# Design review: a minibinder against a Nostoc sp. transcriptional regulator

Target sequence: MTPTSSQQTYTDLLIQYQPKPIKTEQEYNRALTAVEGMMSGELTEAETALFELLVLLIENYEERHYSMGEPKPVATLESLMHEFDV

Starting binder sequence: HKKKKKKRERKRKRARQQARIFLRIIRRLFKKLLKAIENGDDEKDEIIENFREEAEKISEKFKAAFDRNRDDEEAVSLYNEFIQLLALIEKALQ

A model of the two together, with the target as the first chain:
């Protein structure tokens, strides 16, 4: 809990989120949850920098694990339905 | 003048990033739903209802971001894709 009146510094945010290269799907899902939580309010400059860093790490994982980057949403849905025989 | 233009461009870039994150989250939720259905969970109806509840929360956030960025054609296109995705998911569920 950070009950003080001062905003978190970028260093505080680095300690809280501990951003690092994403290597597992579990880490990827955690990063998505983190950025989703940050999207609920107005971000400070420090928070924006961390948010952009987390997005870069998320995009890097996707490039390594999904060919040619992120597919279109409809194509992704069709791929999931095919995988689960729906 | 240039400073104002750069500030507007950064707001548009961030809005587009947020829109793409919303799309990723809804795809993740749907994947969890499909896995639960495939595994034959006895609580299938509860899992579907929980998915709809979470998707509605995401929809409200995405719509709020869309309303703030109606003049950005890419943000509008991303929102339309999100709506189309939700429609396809609901059709697949029944």
């Amino acid at each position: 809990m950070t009950p003080t009146s001062s905003q978190q510094t970028y260093t505080d945010l680095l300690i809280q989120y501990q951003p690092k290269p994403i290597k597992t799907e579990q880490e990827y899902n955690r990063a998505l949850t983190a950025v989703e939580g940050m999207m609920s309010g107005e971000l400070t400059e420090a928070e924006t920098a961390l948010f952009e860093l987390l997005v870069l790490l998320i995009e890097n994982y996707e490039e390594r694990h999904y060919s040619m980057g992120e597919p279109k949403p409809v194509a992704t849905l069709e791929s999931l339905m095919h995988e689960f025989d729906v | 003048h240039k400073k104002k233009k750069k500030k507007r461009e950064r707001k548009r870039k961030r809005a587009r990033q947020q829109a793409r994150i919303f799309l990723r989250i809804i795809r993740r939720l749907f994947k969890k739903l499909l896995k639960a259905i495939e595994n034959g969970d006895d609580e299938k109806d509860e899992i579907i209802e929980n998915f709809r509840e979470e998707a509605e929360k995401i929809s409200e956030k995405f719509k709020a971001a869309f309303d703030r960025n109606r003049d950005d054609e890419e943000a509008v296109s991303l929102y339309n894709e999100f709506i189309q995705l939700l429609a396809l998911i609901e059709k697949a569920l029944q």

The site on the regulator was mostly helical. Helix 1 of the 94-residue binder lay across a hydrophobic target patch (Leu32, Val35, Met39, Phe51, Val55) bordered by glutamates. Binder helices 1 and 3 also met a second patch around target Leu77 and Leu80.

All structures and binding changes were computed, and none was confirmed by measurement. Each candidate was built on and compared with the template, the best design up to that point.

## 1. p.Leu34Met

With p.Leu34Met, predicted binding appeared unaffected, and the template stood. Leu34, on binder helix 1, had rested against target Leu80 and Phe84. The candidate could not be placed reliably, so the contacts of the more flexible methionine remained unknown.

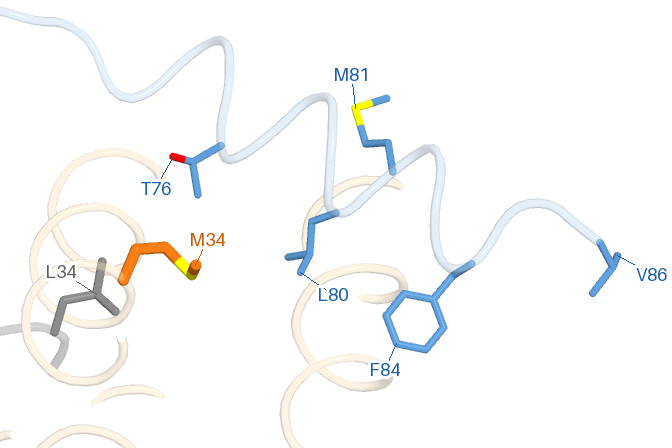
Binder p.Leu34Met, old side chain gray and new orange, with target residues including Leu80 and Phe84 in blue. These views use one predicted model apiece and draw its polar contacts as dashes; the text follows the consensus of the predictions, so the two can differ.

## 2. p.Ile21Met/p.Arg24Lys/p.Lys61Met

As for p.Ile21Met/p.Arg24Lys/p.Lys61Met, computed binding improved greatly, and this candidate became the template. On binder helix 1, Met21 kept isoleucine's contacts with target Val35, Met39 and Val55 and extended to Ile58 and Glu59. Binder Lys24 preserved arginine's packing against target Leu32 and salt bridge to Glu62, while adding Ile58 and a bridge to Glu59.

On binder helix 2, Lys61 had grazed target Glu36, whereas Met61 lay against target Ser40. Binder Gln17 also met target Val55, and binder Arg20 paired with target Glu59. Longer hydrophobic reach and fuller charge pairing plausibly helped, but no single mutation could be credited.

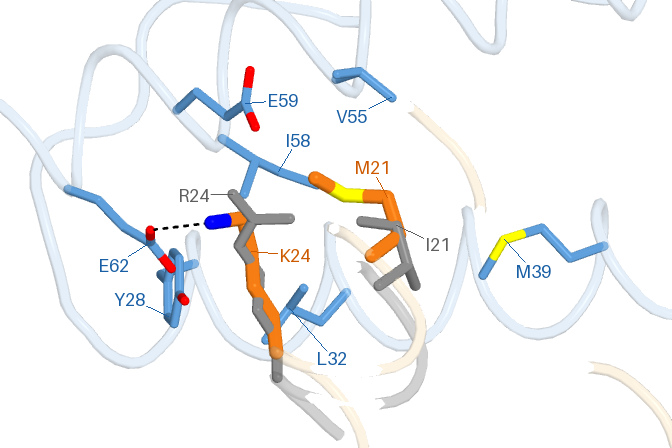
Binder p.Arg24Lys and p.Ile21Met with target Leu32, Met39, Val55, Ile58, Glu59 and Glu62.

## 3. p.Arg14Leu

The p.Arg14Leu variant was a keeper, predicted to bind better, and became the template. On binder helix 1, Arg14 had touched target Thr48, while Leu14 reached both Thr48 and Phe51. Binder Met21 also gained target Phe51, and binder Arg27 met target Pro73. A nonpolar side chain probably suited this aromatic end of the patch better than a charged one.

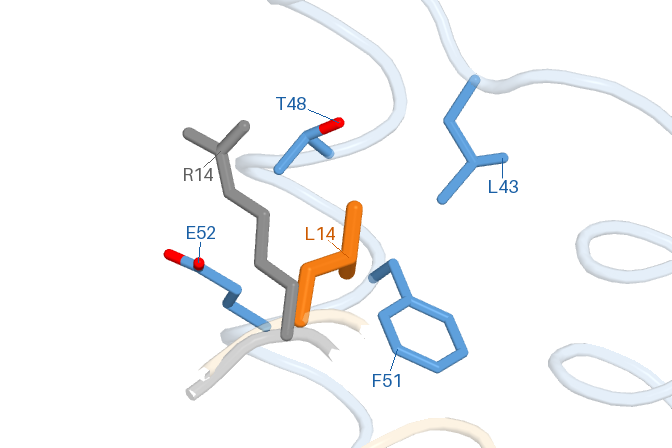
Binder p.Arg14Leu with target Leu43, Thr48, Phe51 and Glu52.

## 4. p.Gln18Met

Per the model, p.Gln18Met probably did not alter affinity, and it was not kept. Gln18, on binder helix 1, lay against target Met39 and Phe51. Methionine held both and added target Leu43, but the wider hydrophobic contact brought no evident benefit.

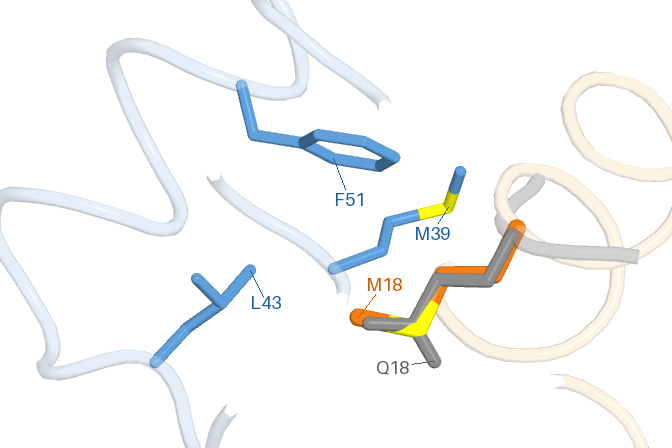
Binder p.Gln18Met with target Met39, Leu43 and Phe51.

## 5. p.Gln18Tyr/p.Ile25Tyr/p.Leu88Trp

In the presence of p.Gln18Tyr/p.Ile25Tyr/p.Leu88Trp, predicted binding appeared sharply diminished, and the template stayed. Binder Gln18 had contacted target Met39 and Phe51, binder Ile25 target Leu32 and Glu36, and binder Leu88, on helix 3, target Met81. No dependable arrangement emerged for the candidate. The bulky rings may have crowded the interface, though their effects could not be separated.

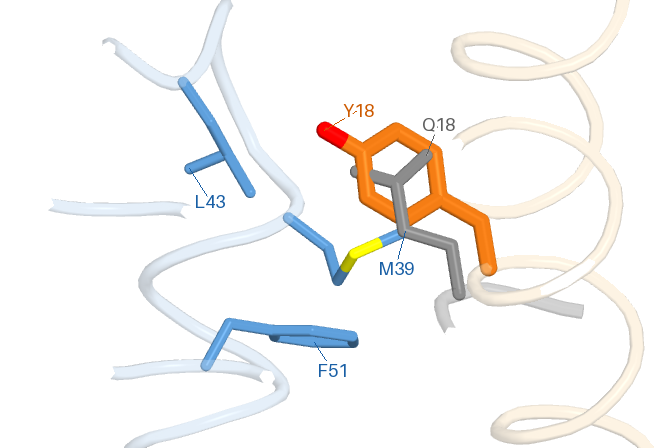
Binder p.Gln18Tyr with target Met39, Leu43 and Phe51.

## 6. p.Met21Phe

In the case of p.Met21Phe, modelled binding suffered badly, so methionine was retained. The ring kept target Val35, Met39, Val55 and Ile58 and gained Leu32, but lost Phe51 and Glu59. The binder shifted, bringing its Leu88 onto target Leu77 while its Gln17, Arg20 and Lys24 parted from target Val55, Glu59 and Ile58, respectively. A rigid ring apparently could not settle where a flexible chain had fitted.

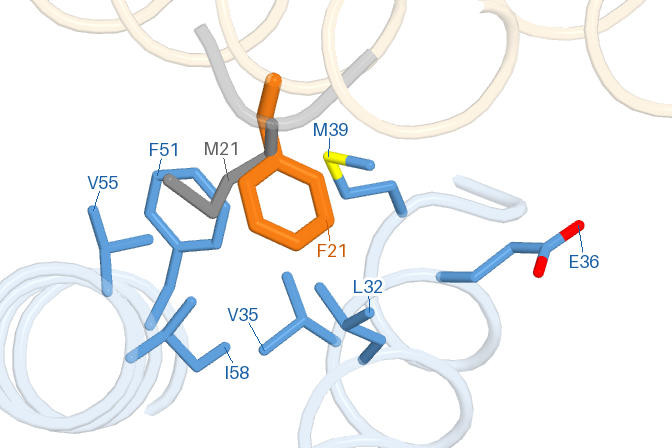
Binder p.Met21Phe with target Leu32, Val35, Met39, Phe51, Val55 and Ile58.

## 7. p.Gln18Leu/p.Gln84Phe/p.Leu85Tyr

The p.Gln18Leu/p.Gln84Phe/p.Leu85Tyr variant was dropped, being predicted to bind far worse. Binder Gln18 had lain against target Met39 and Phe51. On binder helix 3, Gln84 had lacked a stable partner and Leu85 had touched target Leu77. The candidate's placement was too uncertain to show new contacts or assign blame.

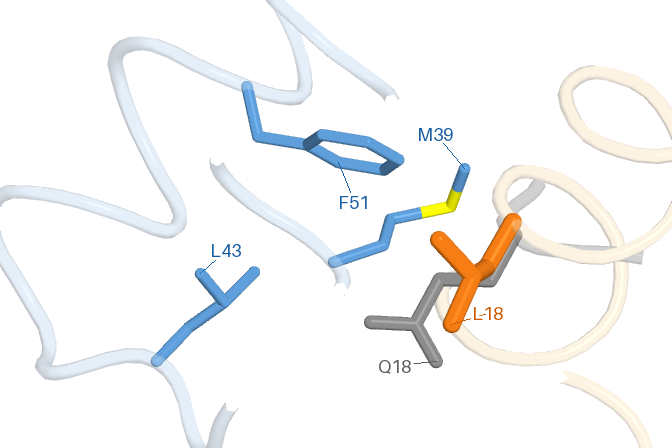
Binder p.Gln18Leu, overlaid on the template's pose, with target Met39, Leu43 and Phe51.

## 8. p.Arg28Glu/p.Arg68Tyr/p.Leu85Phe

By the model's account, p.Arg28Glu/p.Arg68Tyr/p.Leu85Phe probably left affinity unchanged, and it was not adopted. Arg28, on binder helix 1, had hydrogen-bonded to the target's Asn29 backbone and Thr33 and formed a salt bridge with its Glu36. Glutamate gave these up, lying against target Tyr28 and Leu32 near the like-charged Glu25.

Binder position 68 lost its faint contact with target Glu42, and binder Phe85 maintained contact with target Leu77. Binder Arg27, Phe30 and Met61 gained target Thr76, Leu80 and Glu36, respectively, which may have offset the lost polar bonds.

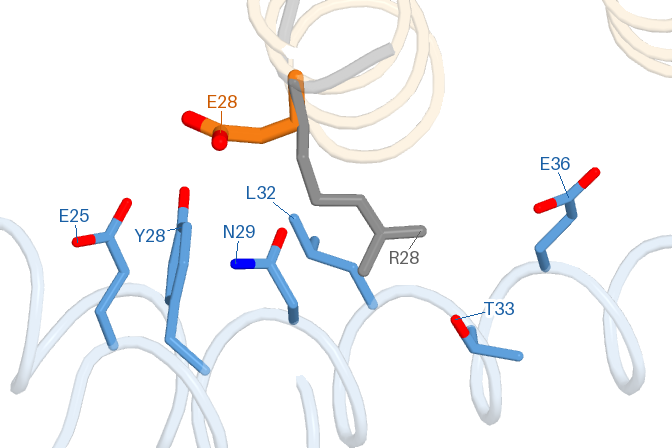
Binder p.Arg28Glu with target Glu25, Tyr28, Asn29, Leu32, Thr33 and Glu36.

## 9. p.Ala65Leu

With p.Ala65Leu, predicted binding appeared enhanced, and the candidate became the template. Neither side chain at this helix 2 position touched the target consistently. Elsewhere, binder Lys31 gained a salt bridge to target Glu25, and binder Ala92 left target Val86. The contacts did not clearly explain the gain, although leucine may have steadied the binder's own fold.

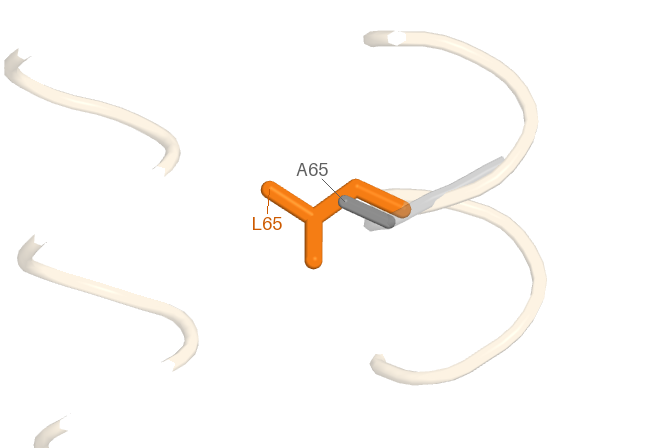
Binder p.Ala65Leu, with no target residue near enough to draw.

## 10. p.Lys11Glu

As for p.Lys11Glu, computed binding was unaffected, and the template stood. Neither residue at this helix 1 position engaged the target steadily, which probably explained why reversing the charge mattered little.

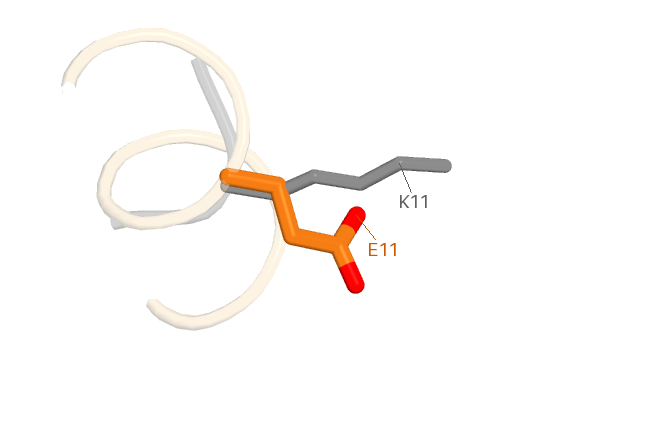
Binder p.Lys11Glu, with no target residue within drawing range.

## 11. p.Gln18Met

The p.Gln18Met variant, now on the template carrying Leu65, brought no predicted gain or loss and was set aside. Methionine again added target Leu43 to glutamine's contacts with target Met39 and Phe51, reinforcing the impression that this extra reach counted for little.

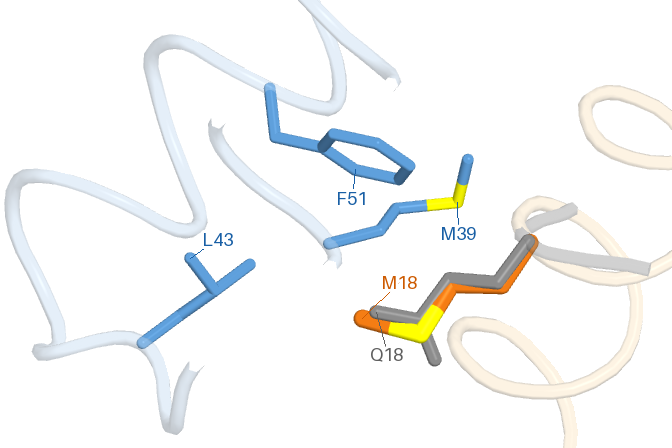
Binder p.Gln18Met beside target Met39, Leu43 and Phe51.

## 12. p.Arg68Asn

Per the model, p.Arg68Asn probably did not change affinity, and it was not kept. Neither residue at this helix 2 position had a lasting target partner. Binder Ile25 lost contact with target Leu32 at no apparent cost.

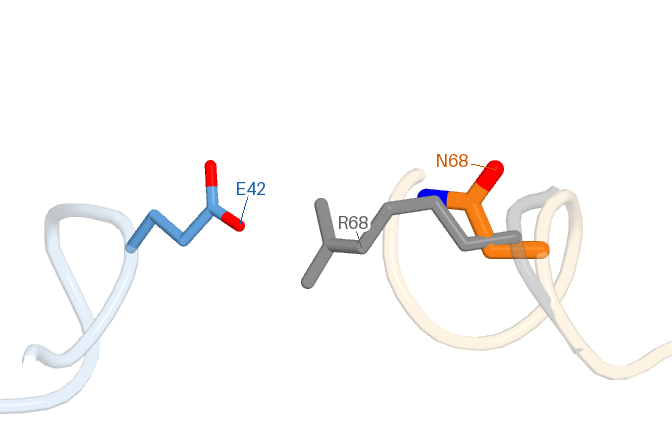
Binder p.Arg68Asn with target Glu42.

## 13. p.Ile58Leu

In the presence of p.Ile58Leu, modelled binding appeared unaffected, and the template remained. The binder's Ile58, on helix 2, had only brushed target Glu36. Leucine settled against it, and binder Met61 reached target Met39. Nonpolar contact with an acidic side chain presumably offered little.

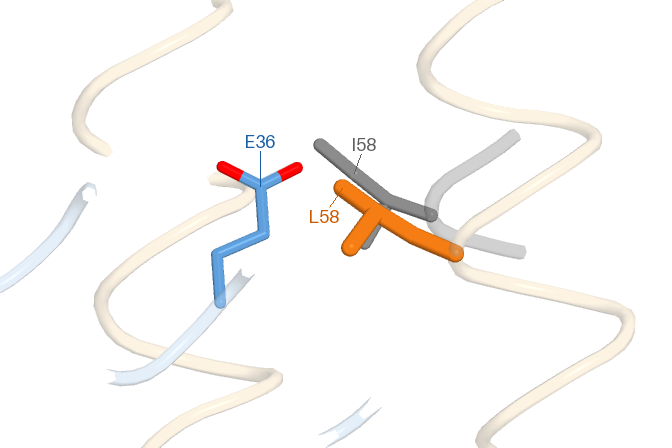
Binder p.Ile58Leu with target Glu36.

## 14. p.Glu54His

In the case of p.Glu54His, predicted binding was unchanged, and the mutation was not carried forward. Glu54, on binder helix 2, had sat near the like charge of target Glu36. Histidine hydrogen-bonded to and packed against that glutamate, which binder Ile58 also reached. Despite the better-looking chemistry, these contacts did not account for the outcome.

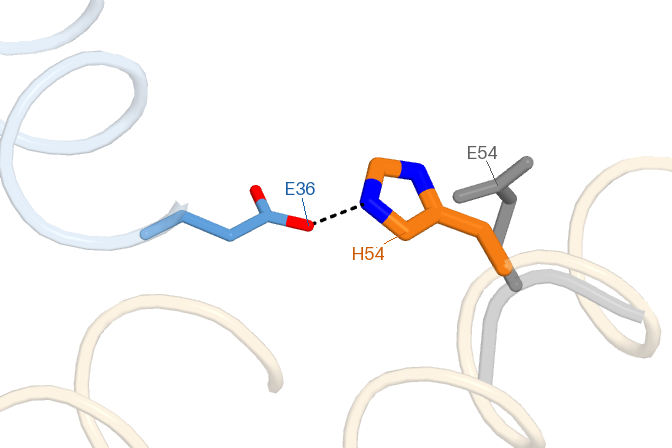
Binder p.Glu54His with target Glu36.

## 15. p.Arg68Lys

The p.Arg68Lys variant showed neither gain nor loss in computed binding, so the template stood. Lysine formed a salt bridge with target Glu42, where arginine had made no regular contact. Competition with water may have made this peripheral pair worth little.

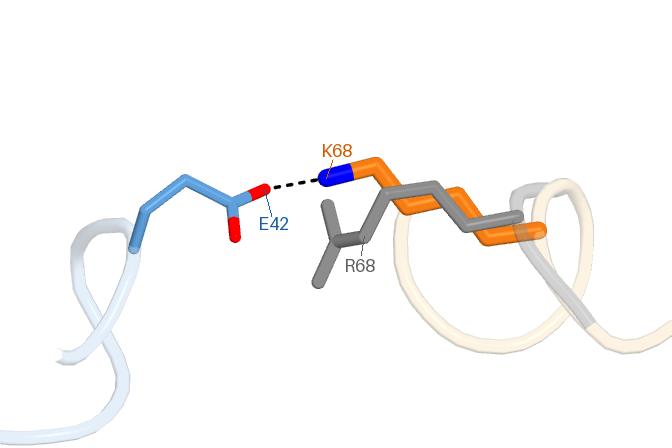
Binder p.Arg68Lys with target Glu42.

## 16. p.Lys31Arg

According to the model, p.Lys31Arg probably left affinity as it was, and lysine was retained. On binder helix 1, arginine gave up lysine's salt bridge to target Glu25 and only skimmed target Thr76. That bridge therefore seemed dispensable, and an unlikely explanation for the gain from p.Ala65Leu.

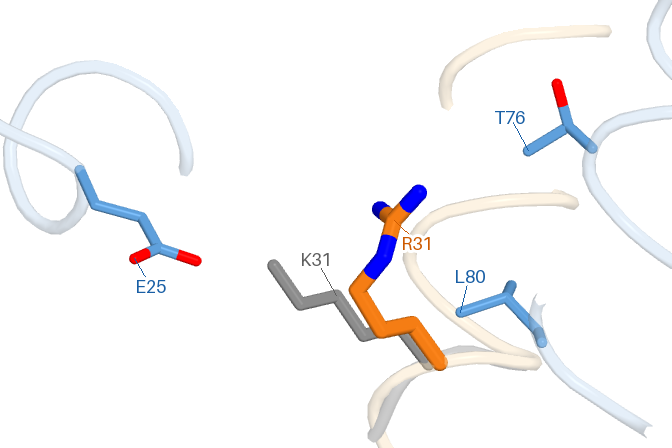
Binder p.Lys31Arg with target Glu25, Thr76 and Leu80.

## 17. p.Ile25Thr

With p.Ile25Thr, predicted binding appeared greatly diminished, and the candidate was dropped. Ile25, on binder helix 1, had lain against target Leu32 and Glu36, while threonine kept only Glu36. Binder Gln18 also lost target Met39, and binder Met21 lost target Ile58 and Glu59. Since candidate 12 had tolerated losing the Leu32 contact, the smaller, polar residue probably did its harm by loosening the packing more widely.

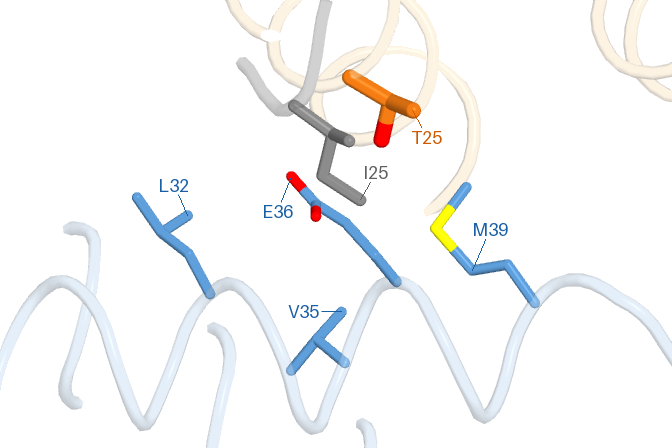
Binder p.Ile25Thr with target Leu32, Val35, Glu36 and Met39.

## The final design and what the target wants

The best design was candidate 9, carrying p.Arg14Leu/p.Ile21Met/p.Arg24Lys/p.Lys61Met/p.Ala65Leu. It was predicted to bind far better than the start, with a confidently modelled interface.

Final binder sequence: HKKKKKKRERKRKLARQQARMFLKIIRRLFKKLLKAIENGDDEKDEIIENFREEAEKISEMFKALFDRNRDDEEAVSLYNEFIQLLALIEKALQ

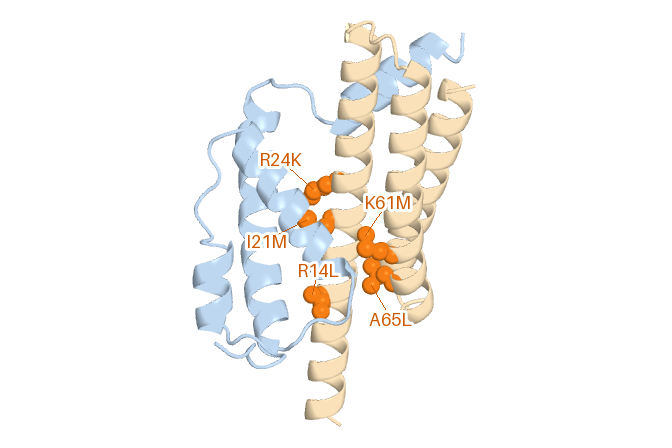
The final complex, target pale blue and binder pale orange, with side chains that differ from the start as orange spheres.

The predictions favored an aliphatic face on binder helix 1: Leu14 against target Thr48 and Phe51, flexible Met21 among target Val35, Met39, Val55 and Ile58, and Ile25 over target Leu32 and Glu36. Alongside it, the binder's positive Arg20 and Lys24 paired with target Glu59 and Glu62, and its position 18 accepted glutamine or methionine. The binder's hydrophobic Phe30, Leu34, Leu85 and Ile89 covered the target's Leu77 and Leu80 patch. On binder helix 2, Leu65 was favored despite lacking steady target contact, while Met61 was never tested alone.

The predictions argued against an aromatic ring at binder position 21 and a small polar residue at 25. They also disfavored both combinations that changed position 18 while adding aromatics to helix 3. New polar bonds from binder positions 54 and 68 brought no predicted advantage.